Substitutions in a minibinder against a muconolactone isomerase domain-containing protein

The target is a muconolactone isomerase domain-containing protein from Pseudomonadota.

Target sequence: MQYLVMISRSENASSMSVGKQDIEAEAEYVRRLYASGVVRQIWLRAEGGACMISEADDEDRLNQLLSELPLVKSGFLAAPQISQLRSYSGFGPRSN

Starting binder sequence: SPFAFAFLFTVENLEGVVNEMVEDVRKLEKAGKLKSPEGQKELRDLLEMRDALAEVARTNPKKAAEYLRLRDIVKELIKKFQ

The predicted pose of the binder on its target:
């Protein structure tokens, strides 16, 4: 199943210390999710945060995987917002 | 590049990382290791941080001056490898 994931900083982010190791651990975990096919595409949002297209068996499994993101575990990132996606069929021929 | 995620972080967070980079370069310089494999890895990280700070400054006009101040610190660190 495909999901839209929206990621934002938590309210605590500006008061938290983040170091080089934290950034490297986050990047490595995201790389693993990409390599496994859980993250299909990822974009960084201009206003801050991220947006992903993800693949998982169900929403609970996806939430388990995303909850293990180092910056989610630490509380730097808010709980990811997950929305199930369905195919858009509106590009088919139109009835006149 | 781990620093491609600069948009996830506040300018205060990135200042902390730049301060770590300042200290790491000082240690490398004192040890005569700027041209070592460890020093060349740090140079690659500095080049990536420089570019990331410039990019996030372009997309955050309210805090652009703060990001560019940090970028300029990183540029000074890069000069030590020349």
């Amino acid at each position: 199943m495909q999901y839209l994931v929206m990621i934002s900083r938590s309210e605590n982010a500006s008061s938290m210390s983040v170091g080089k190791q934290d950034i490297e651990a986050e990047a490595e975990y995201v790389r693993r999710l990409y390599a496994s096919g859980v993250v299909r595409q990822i974009w960084l949002r201009a206003e801050g945060g991220a947006c992903m297209i993800s693949e998982a068996d169900d929403e609970d499994r996806l939430n388990q995987l995303l909850s293990e993101l180092p910056l989610v575990k630490s509380g730097f990132l808010a709980a990811p917002q997950i929305s199930q996606l369905r195919s858009y069929s509106g590009f088919g021929p139109r009835s006149n | 590049s781990p620093f491609a995620f600069a948009f996830l972080f506040t300018v205060e967070n990135l200042e902390g990382v730049v301060n770590e980079m300042v200290e790491d370069v000082r240690k490398l310089e004192k040890a005569g290791k700027l041209k070592s494999p460890e020093g060349q890895k740090e140079l690659r990280d500095l080049l990536e941080m420089r570019d990331a700070l410039a990019e996030v400054a372009r997309t955050n006009p309210k805090k652009a001056a703060e990001y560019l101040r940090l970028r300029d610190i990183v540029k000074e660190l890069i000069k030590k490898f020349q």

All structures and outcomes here are computed predictions, and none has been tested by experiment.

1. With tryptophan in place of Phe9, in the loop after the binder's first helix, the mutant ranks far worse than the starting sequence, which remains the working design. The phenylalanine lies in a hydrophobic patch formed by the target's Val18, Ile23, Leu71 and Phe76. The mutant cannot be placed reliably on the target, so it is only an inference that the indole is too bulky for this patch.

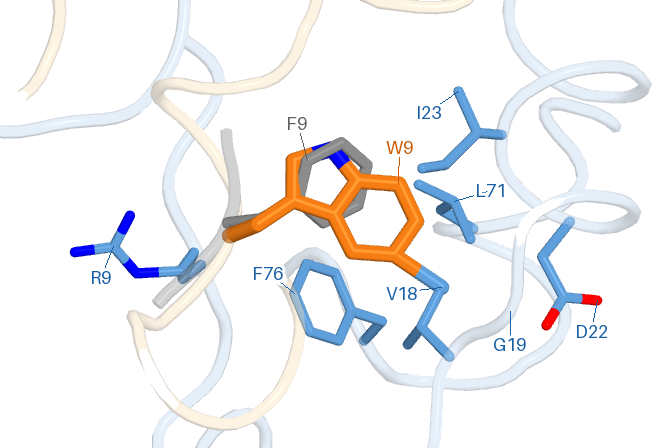
Tryptophan (orange) in place of binder Phe9 (gray), with target residues in blue, including Val18, Ile23, Leu71 and Phe76. Throughout, dashed lines are the polar contacts of just the one model drawn; the text goes by what most predictions agree on, which may be fewer bonds.

2. Valine in place of Glu12, in the binder's second helix, lowers predicted affinity sharply. The glutamate only grazes the target's Ser14, yet the mutant has no dependable binding mode. The contacts do not explain this, though valine's poor helix propensity may contribute.

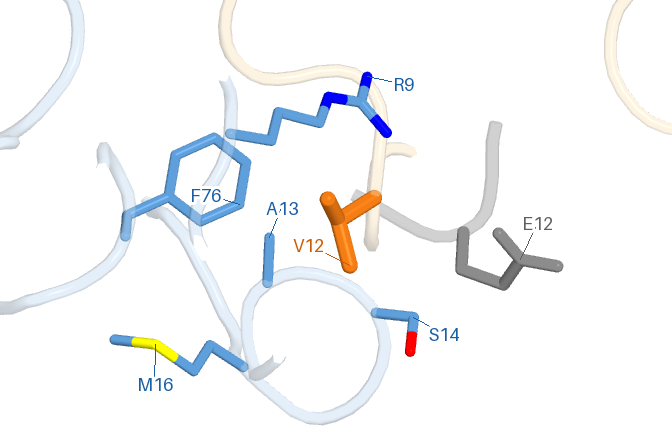
Valine in place of binder Glu12, with the target's Ala13, Ser14 and Met16.

3. This mutant has tryptophan in place of Leu8 in the binder's first helix and glutamine in place of Asn13 in the second, and it ranks better. Tryptophan keeps leucine's backbone hydrogen bond to target Arg9 and its packing against Leu44 and Gly49. It also reaches the target's Gly48, Leu71, Phe76 and Leu77 and hydrogen-bonds to the Gly49 backbone, apparently filling a hydrophobic pocket more completely. Glutamine preserves the bonds to the target backbone at Ala13 and Met16 while exchanging contact with Phe76 for Ser14. Neither substitution can be credited alone, and both enter the working design.

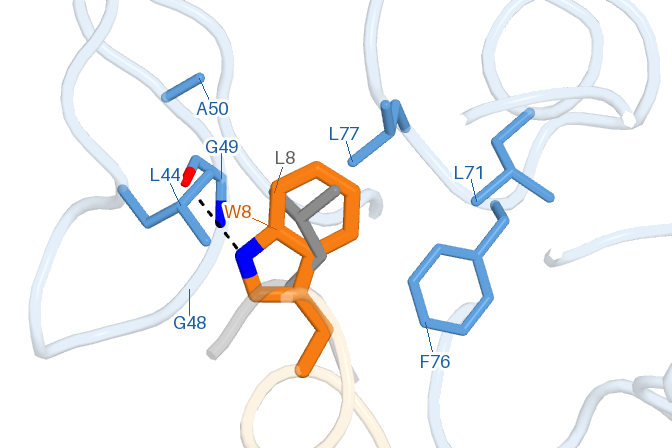
Tryptophan in place of binder Leu8, with the target's Leu44, Gly49, Leu71, Phe76 and Leu77.

4. Arginine in place of Glu20, in the binder's second helix, has a strongly negative predicted effect. Glutamate rests against the target's Gly19 and Lys20 and hydrogen-bonds to the Lys20 backbone, whereas arginine just brushes target Val18. The likely cost is the loss of a hydrogen-bond acceptor, compounded by a positive charge near a lysine.

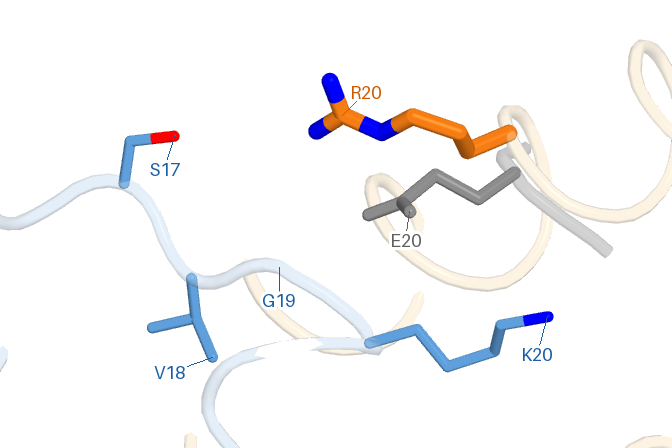
Arginine in place of binder Glu20, with target residues Ser17 to Lys20.

5. Tyrosine in place of Phe7, in the binder's first helix, leaves the ranking about the same and is not kept. Phenylalanine leans on the target's Leu44, while tyrosine finds no lasting contact, which suggests that this packing contributes little.

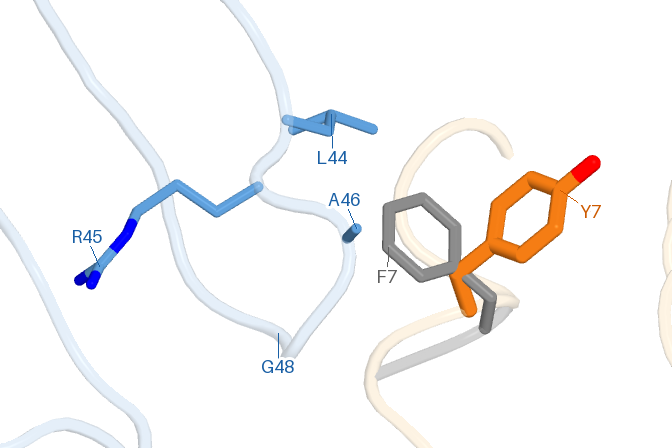
Tyrosine in place of binder Phe7, with the target's Leu44, Arg45, Ala46 and Gly48.

6. With glycine in place of Pro2 and aspartate in place of Phe3, both in the binder's N-terminal loop, predicted affinity is lower. Proline only skims the target's Ile23, Glu24 and Ala27, but phenylalanine packs against Ile23, and neither replacement holds a contact. Lost hydrophobic packing or a more flexible loop could be responsible.

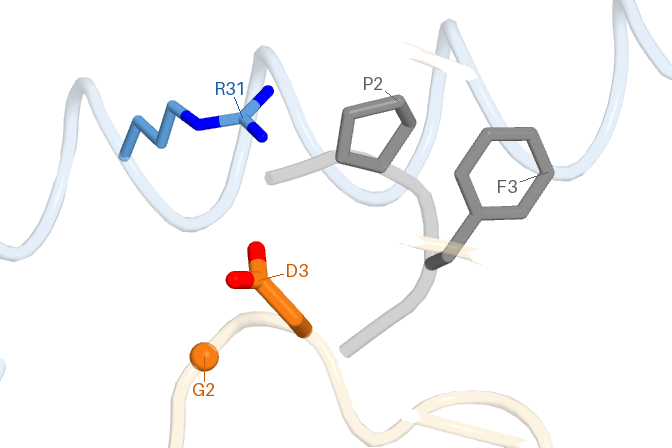
Glycine and aspartate in place of binder Pro2 and Phe3, with the old binder laid onto the new pose and target Arg31 drawn.

7. The mutant with alanine in place of Val17, in the binder's second helix, is expected to be a much weaker binder. Valine sits against the target's Gly19 and Lys20, which alanine seems too short to reach. Binder Gln13 also loses its packing with target Val18, as does binder Glu20 with target Lys20, so the valine may help seat this whole helix face.

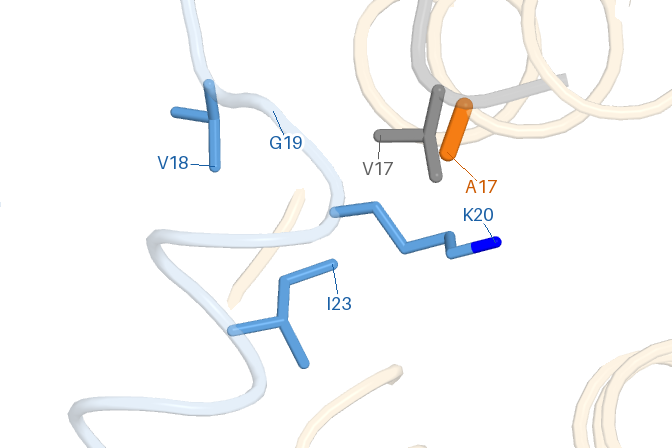
Alanine in place of binder Val17, with the target's Val18, Gly19, Lys20 and Ile23.

8. Aspartate in place of Pro2, combined with asparagine in place of Gln13, ranks far worse. In the binder's N-terminal loop, aspartate gains a salt bridge to target Arg31 but comes close to the like charge of target Glu24. In the second helix, the shorter amide keeps its bond to the target's Met16 backbone and loses the Ala13 bond and the Ser14 contact. Either charge repulsion or the reduced reach could account for the result.

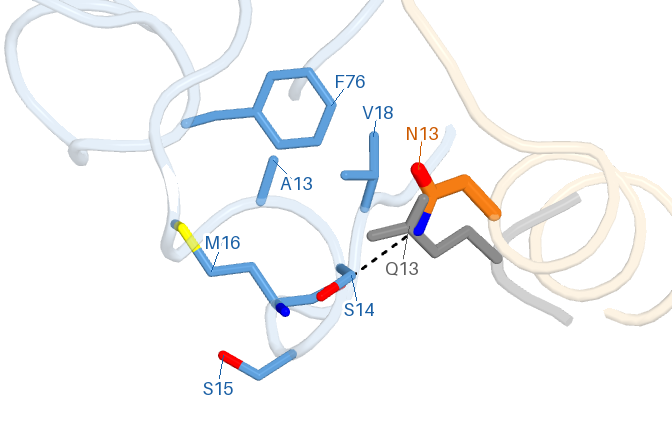
Asparagine in place of binder Gln13, with the target's Ala13, Ser14, Met16 and Val18.

9. For leucine in place of Thr10, in the loop between the binder's first two helices, the predicted effect is negative. Both side chains touch the target's Ser14, and nearby contacts shift, with binder Phe7 leaving target Leu44. The contacts give no clear cause, although a small polar residue may suit a serine neighbour better.

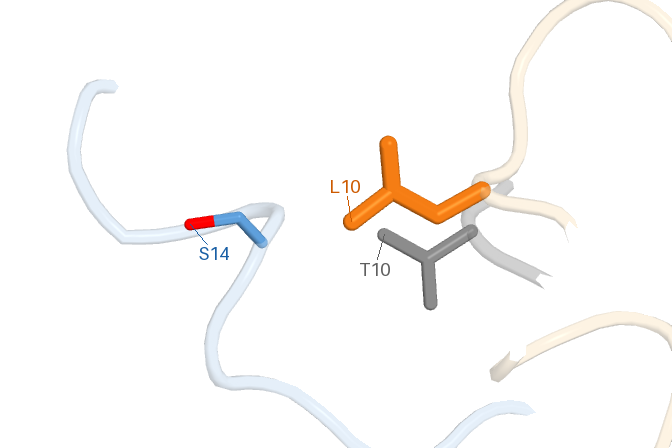
Leucine in place of binder Thr10, with target Ser14.

10. Tyrosine in place of Trp8 and glycine in place of Phe9, where the binder's first helix runs into the loop, together lower predicted affinity. Tyrosine retains the target's Arg9, Gly49, Phe76 and Leu77 as partners but gives up Leu44, Gly48, Leu71 and the Gly49 hydrogen bond. Glycine vacates the target's Val18, Ile23 and Phe76, and binder Phe5 moves onto that patch at the expense of its own contacts. Both substitutions shrink the hydrophobic surface, and their effects cannot be separated.

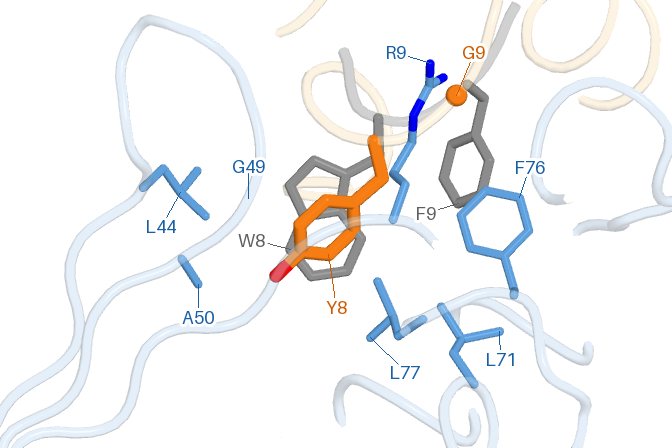
Tyrosine and glycine in place of binder Trp8 and Phe9, with the target's Arg9, Leu44, Leu71, Phe76 and Leu77.

11. With asparagine in place of Phe7, in the binder's first helix, predicted affinity is higher, and the substitution joins the working design. Packing against target Leu44 gives way to hydrogen bonds with the target backbone at Arg45 and Ala46. A short amide seems to suit this stretch of main chain better than either aromatic ring.

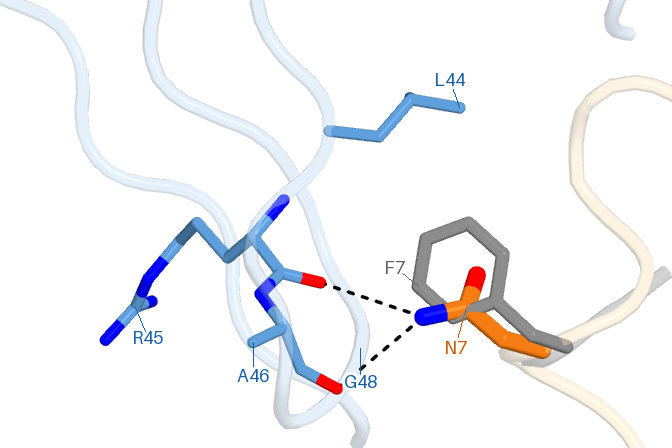
Asparagine in place of binder Phe7, with the target's Leu44, Arg45, Ala46 and Gly48.

12. Valine in place of Pro2 and serine in place of Trp8 give a mutant expected to bind much more weakly. Valine touches target Glu24 just as proline does. Serine keeps the hydrogen bonds to the target's Arg9 and Gly49, but of the tryptophan's packing partners only Phe76 remains. The emptied pocket is the likelier cause, though the valine is not tested alone.

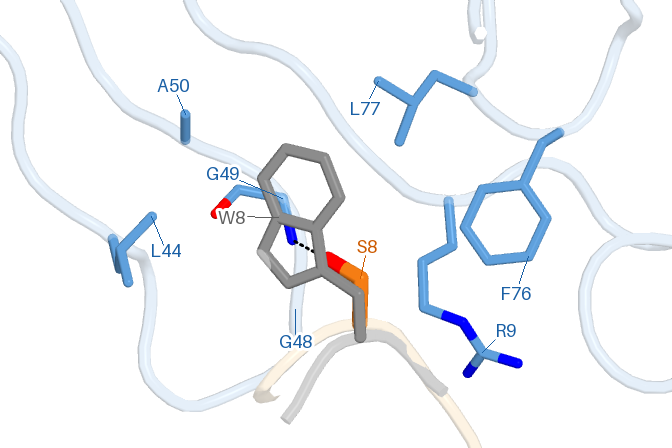
Serine in place of binder Trp8, with the target's Arg9, Leu44, Gly49, Phe76 and Leu77.

13. Asparagine in place of Pro2, in the binder's N-terminal loop, has a strongly positive predicted effect and is carried forward. Where proline contacts only target Glu24, asparagine adds Ala27 and a hydrogen bond to the target's Arg31. A neutral amide can presumably engage the arginine without the repulsion that aspartate would meet from Glu24. Elsewhere, binder Gln13 picks up target Ser14, and binder Asn7 loses its bond to target Ala46.

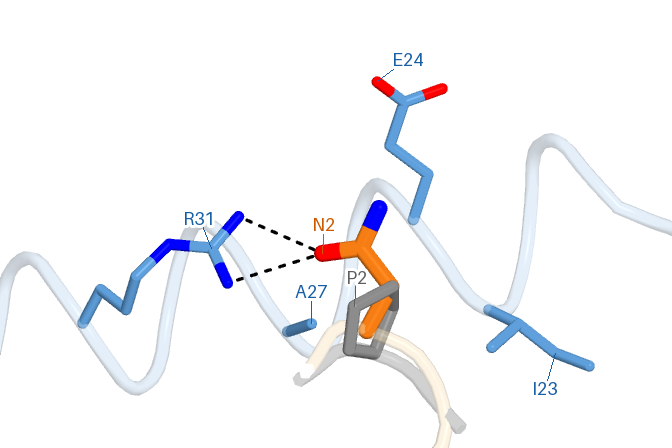
Asparagine in place of binder Pro2, with the target's Ile23, Glu24, Ala27 and Arg31.

14. With methionine in place of Phe5, in the binder's first helix, predicted affinity is essentially unchanged, and phenylalanine stays. Methionine still covers the target's Glu26 and Ala27, though not Ile23, so a flexible hydrophobic chain appears to serve about as well as a ring.

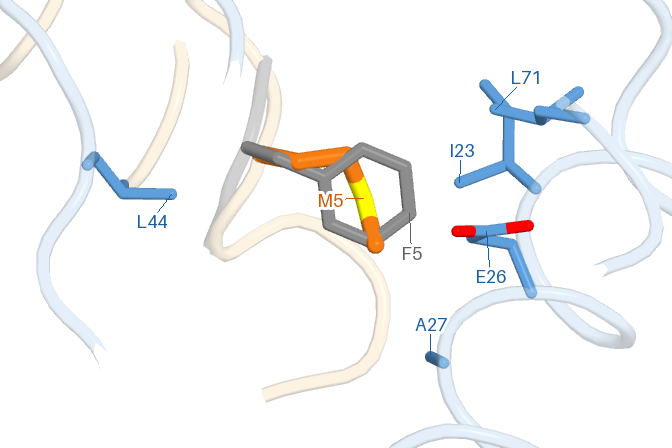
Methionine in place of binder Phe5, with the target's Ile23, Glu26 and Ala27.

15. Aspartate in place of Glu20, in the binder's second helix, ranks worse. The charge is the same, but the shorter side chain loses the packing against target Gly19 and Lys20 and the bond to the Lys20 backbone. Binder Asp45 gains a salt bridge to that lysine without making up the difference. Together with the arginine mutant, this suggests that the position needs an acceptor with glutamate's reach.

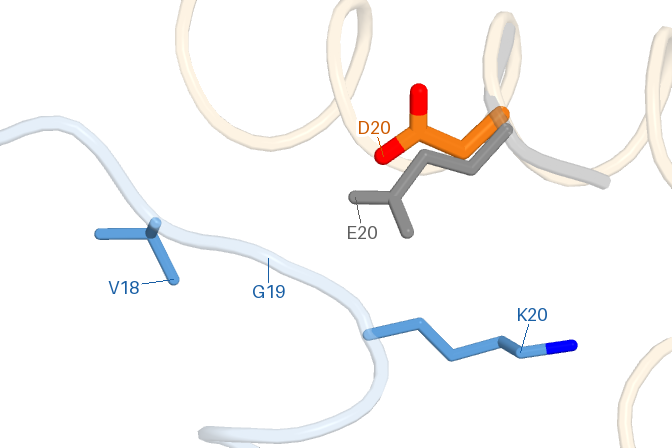
Aspartate in place of binder Glu20, with the target's Val18, Gly19 and Lys20.

16. Glutamine in place of Asn2, in the binder's N-terminal loop, is expected to give a weaker binder. It still touches target Glu24 but loses Ala27 and the hydrogen bond to Arg31. The extra methylene probably carries the amide out of position.

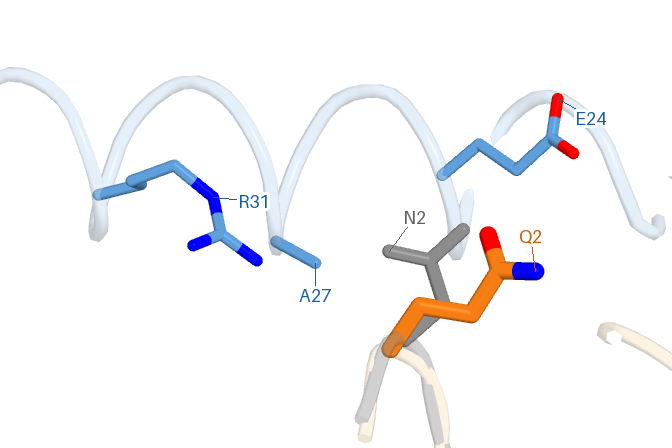
Glutamine in place of binder Asn2, with the target's Glu24, Ala27 and Arg31.

17. Leucine in place of Thr10 comes up again, now in a binder carrying Asn2 and Asn7, and predicted affinity is much lower. The loop residue still meets target Ser14, but binder Gln13 no longer does. The larger side chain may crowd this polar corner, which would fit both leucine mutants.

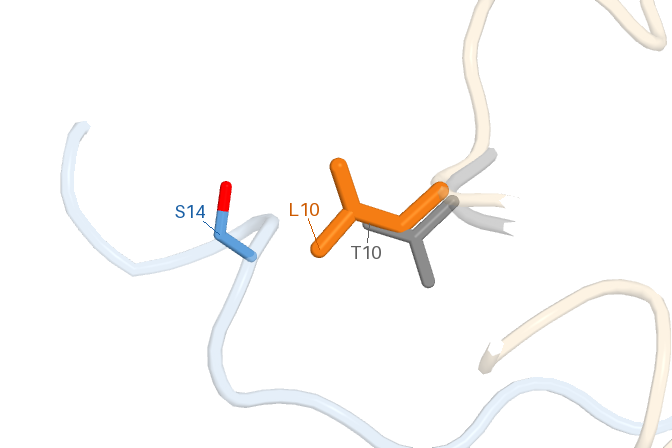
Leucine in place of binder Thr10, shown beside the target's Ser14.

18. With valine in place of Phe3 in the binder's N-terminal loop and lysine in place of Gln13 in its second helix, the mutant ranks far worse. No trustworthy arrangement of the complex emerges, so the new contacts are unknown. Valine may cover target Ile23 less well than the ring does, and lysine may fail to reproduce the amide's bonds to the target's Ala13 and Met16.

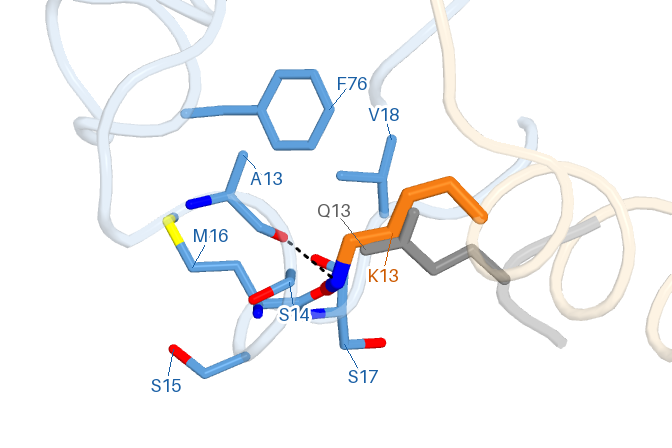
Lysine in place of binder Gln13, with the target's Ala13, Ser14, Met16 and Val18.

19. For leucine in place of Val56, in the binder's third helix, the predicted effect is neutral, and valine is retained. Neither residue makes a persistent contact with the target, so this conservative exchange probably leaves the interface undisturbed.

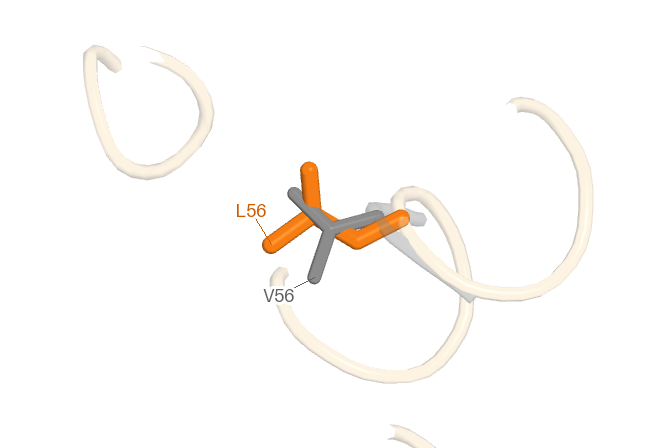
Leucine in place of binder Val56, with no target residue near enough to be drawn.

The best design overall is mutant 13, which ranks far better than the start and has a confidently predicted interface. It carries asparagine in place of both Pro2 and Phe7, tryptophan in place of Leu8 and glutamine in place of Asn13.

Final binder sequence: SNFAFANWFTVEQLEGVVNEMVEDVRKLEKAGKLKSPEGQKELRDLLEMRDALAEVARTNPKKAAEYLRLRDIVKELIKKFQ

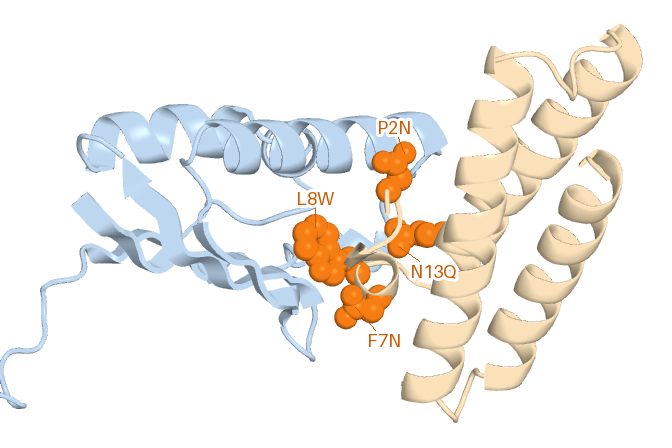
The whole final complex, with the target pale blue, the binder pale orange and the side chains that differ from the start as orange spheres.

Against this target, the predictions favor a hydrophobic centre built on two binder aromatics. Trp8 fills the pocket lined by the target's Leu44, Gly49, Leu71, Phe76 and Leu77, and binder Phe9 covers the target's Val18, Ile23 and Phe76. The binder's Phe3, Phe5 and Val17 extend this packing along the target helix from Lys20 to Ala27, with methionine tolerated at position 5.

Around that centre, the predictions favor polar side chains of a particular length: asparagine at binder position 2 for target Arg31, glutamine at 13 for the target backbone at Ala13 and Met16, and glutamate at 20 for the backbone of target Lys20. Asparagine is also preferred at position 7, although its hydrogen bonds are not a steady feature of the final interface. Salt bridges complete the edge, from binder Asp24 and Glu42 to target Lys20 and from binder Lys41 to target Glu24, but no mutant tests them directly.

The binder substitutions predicted to be harmful are tryptophan at 9, leucine at 10, valine at 12, alanine at 17, glutamine at 2, and arginine or aspartate at 20. Smaller residues at 3, 8 and 9, aspartate at 2 and lysine at 13 also look best avoided, though that evidence comes only from paired substitutions.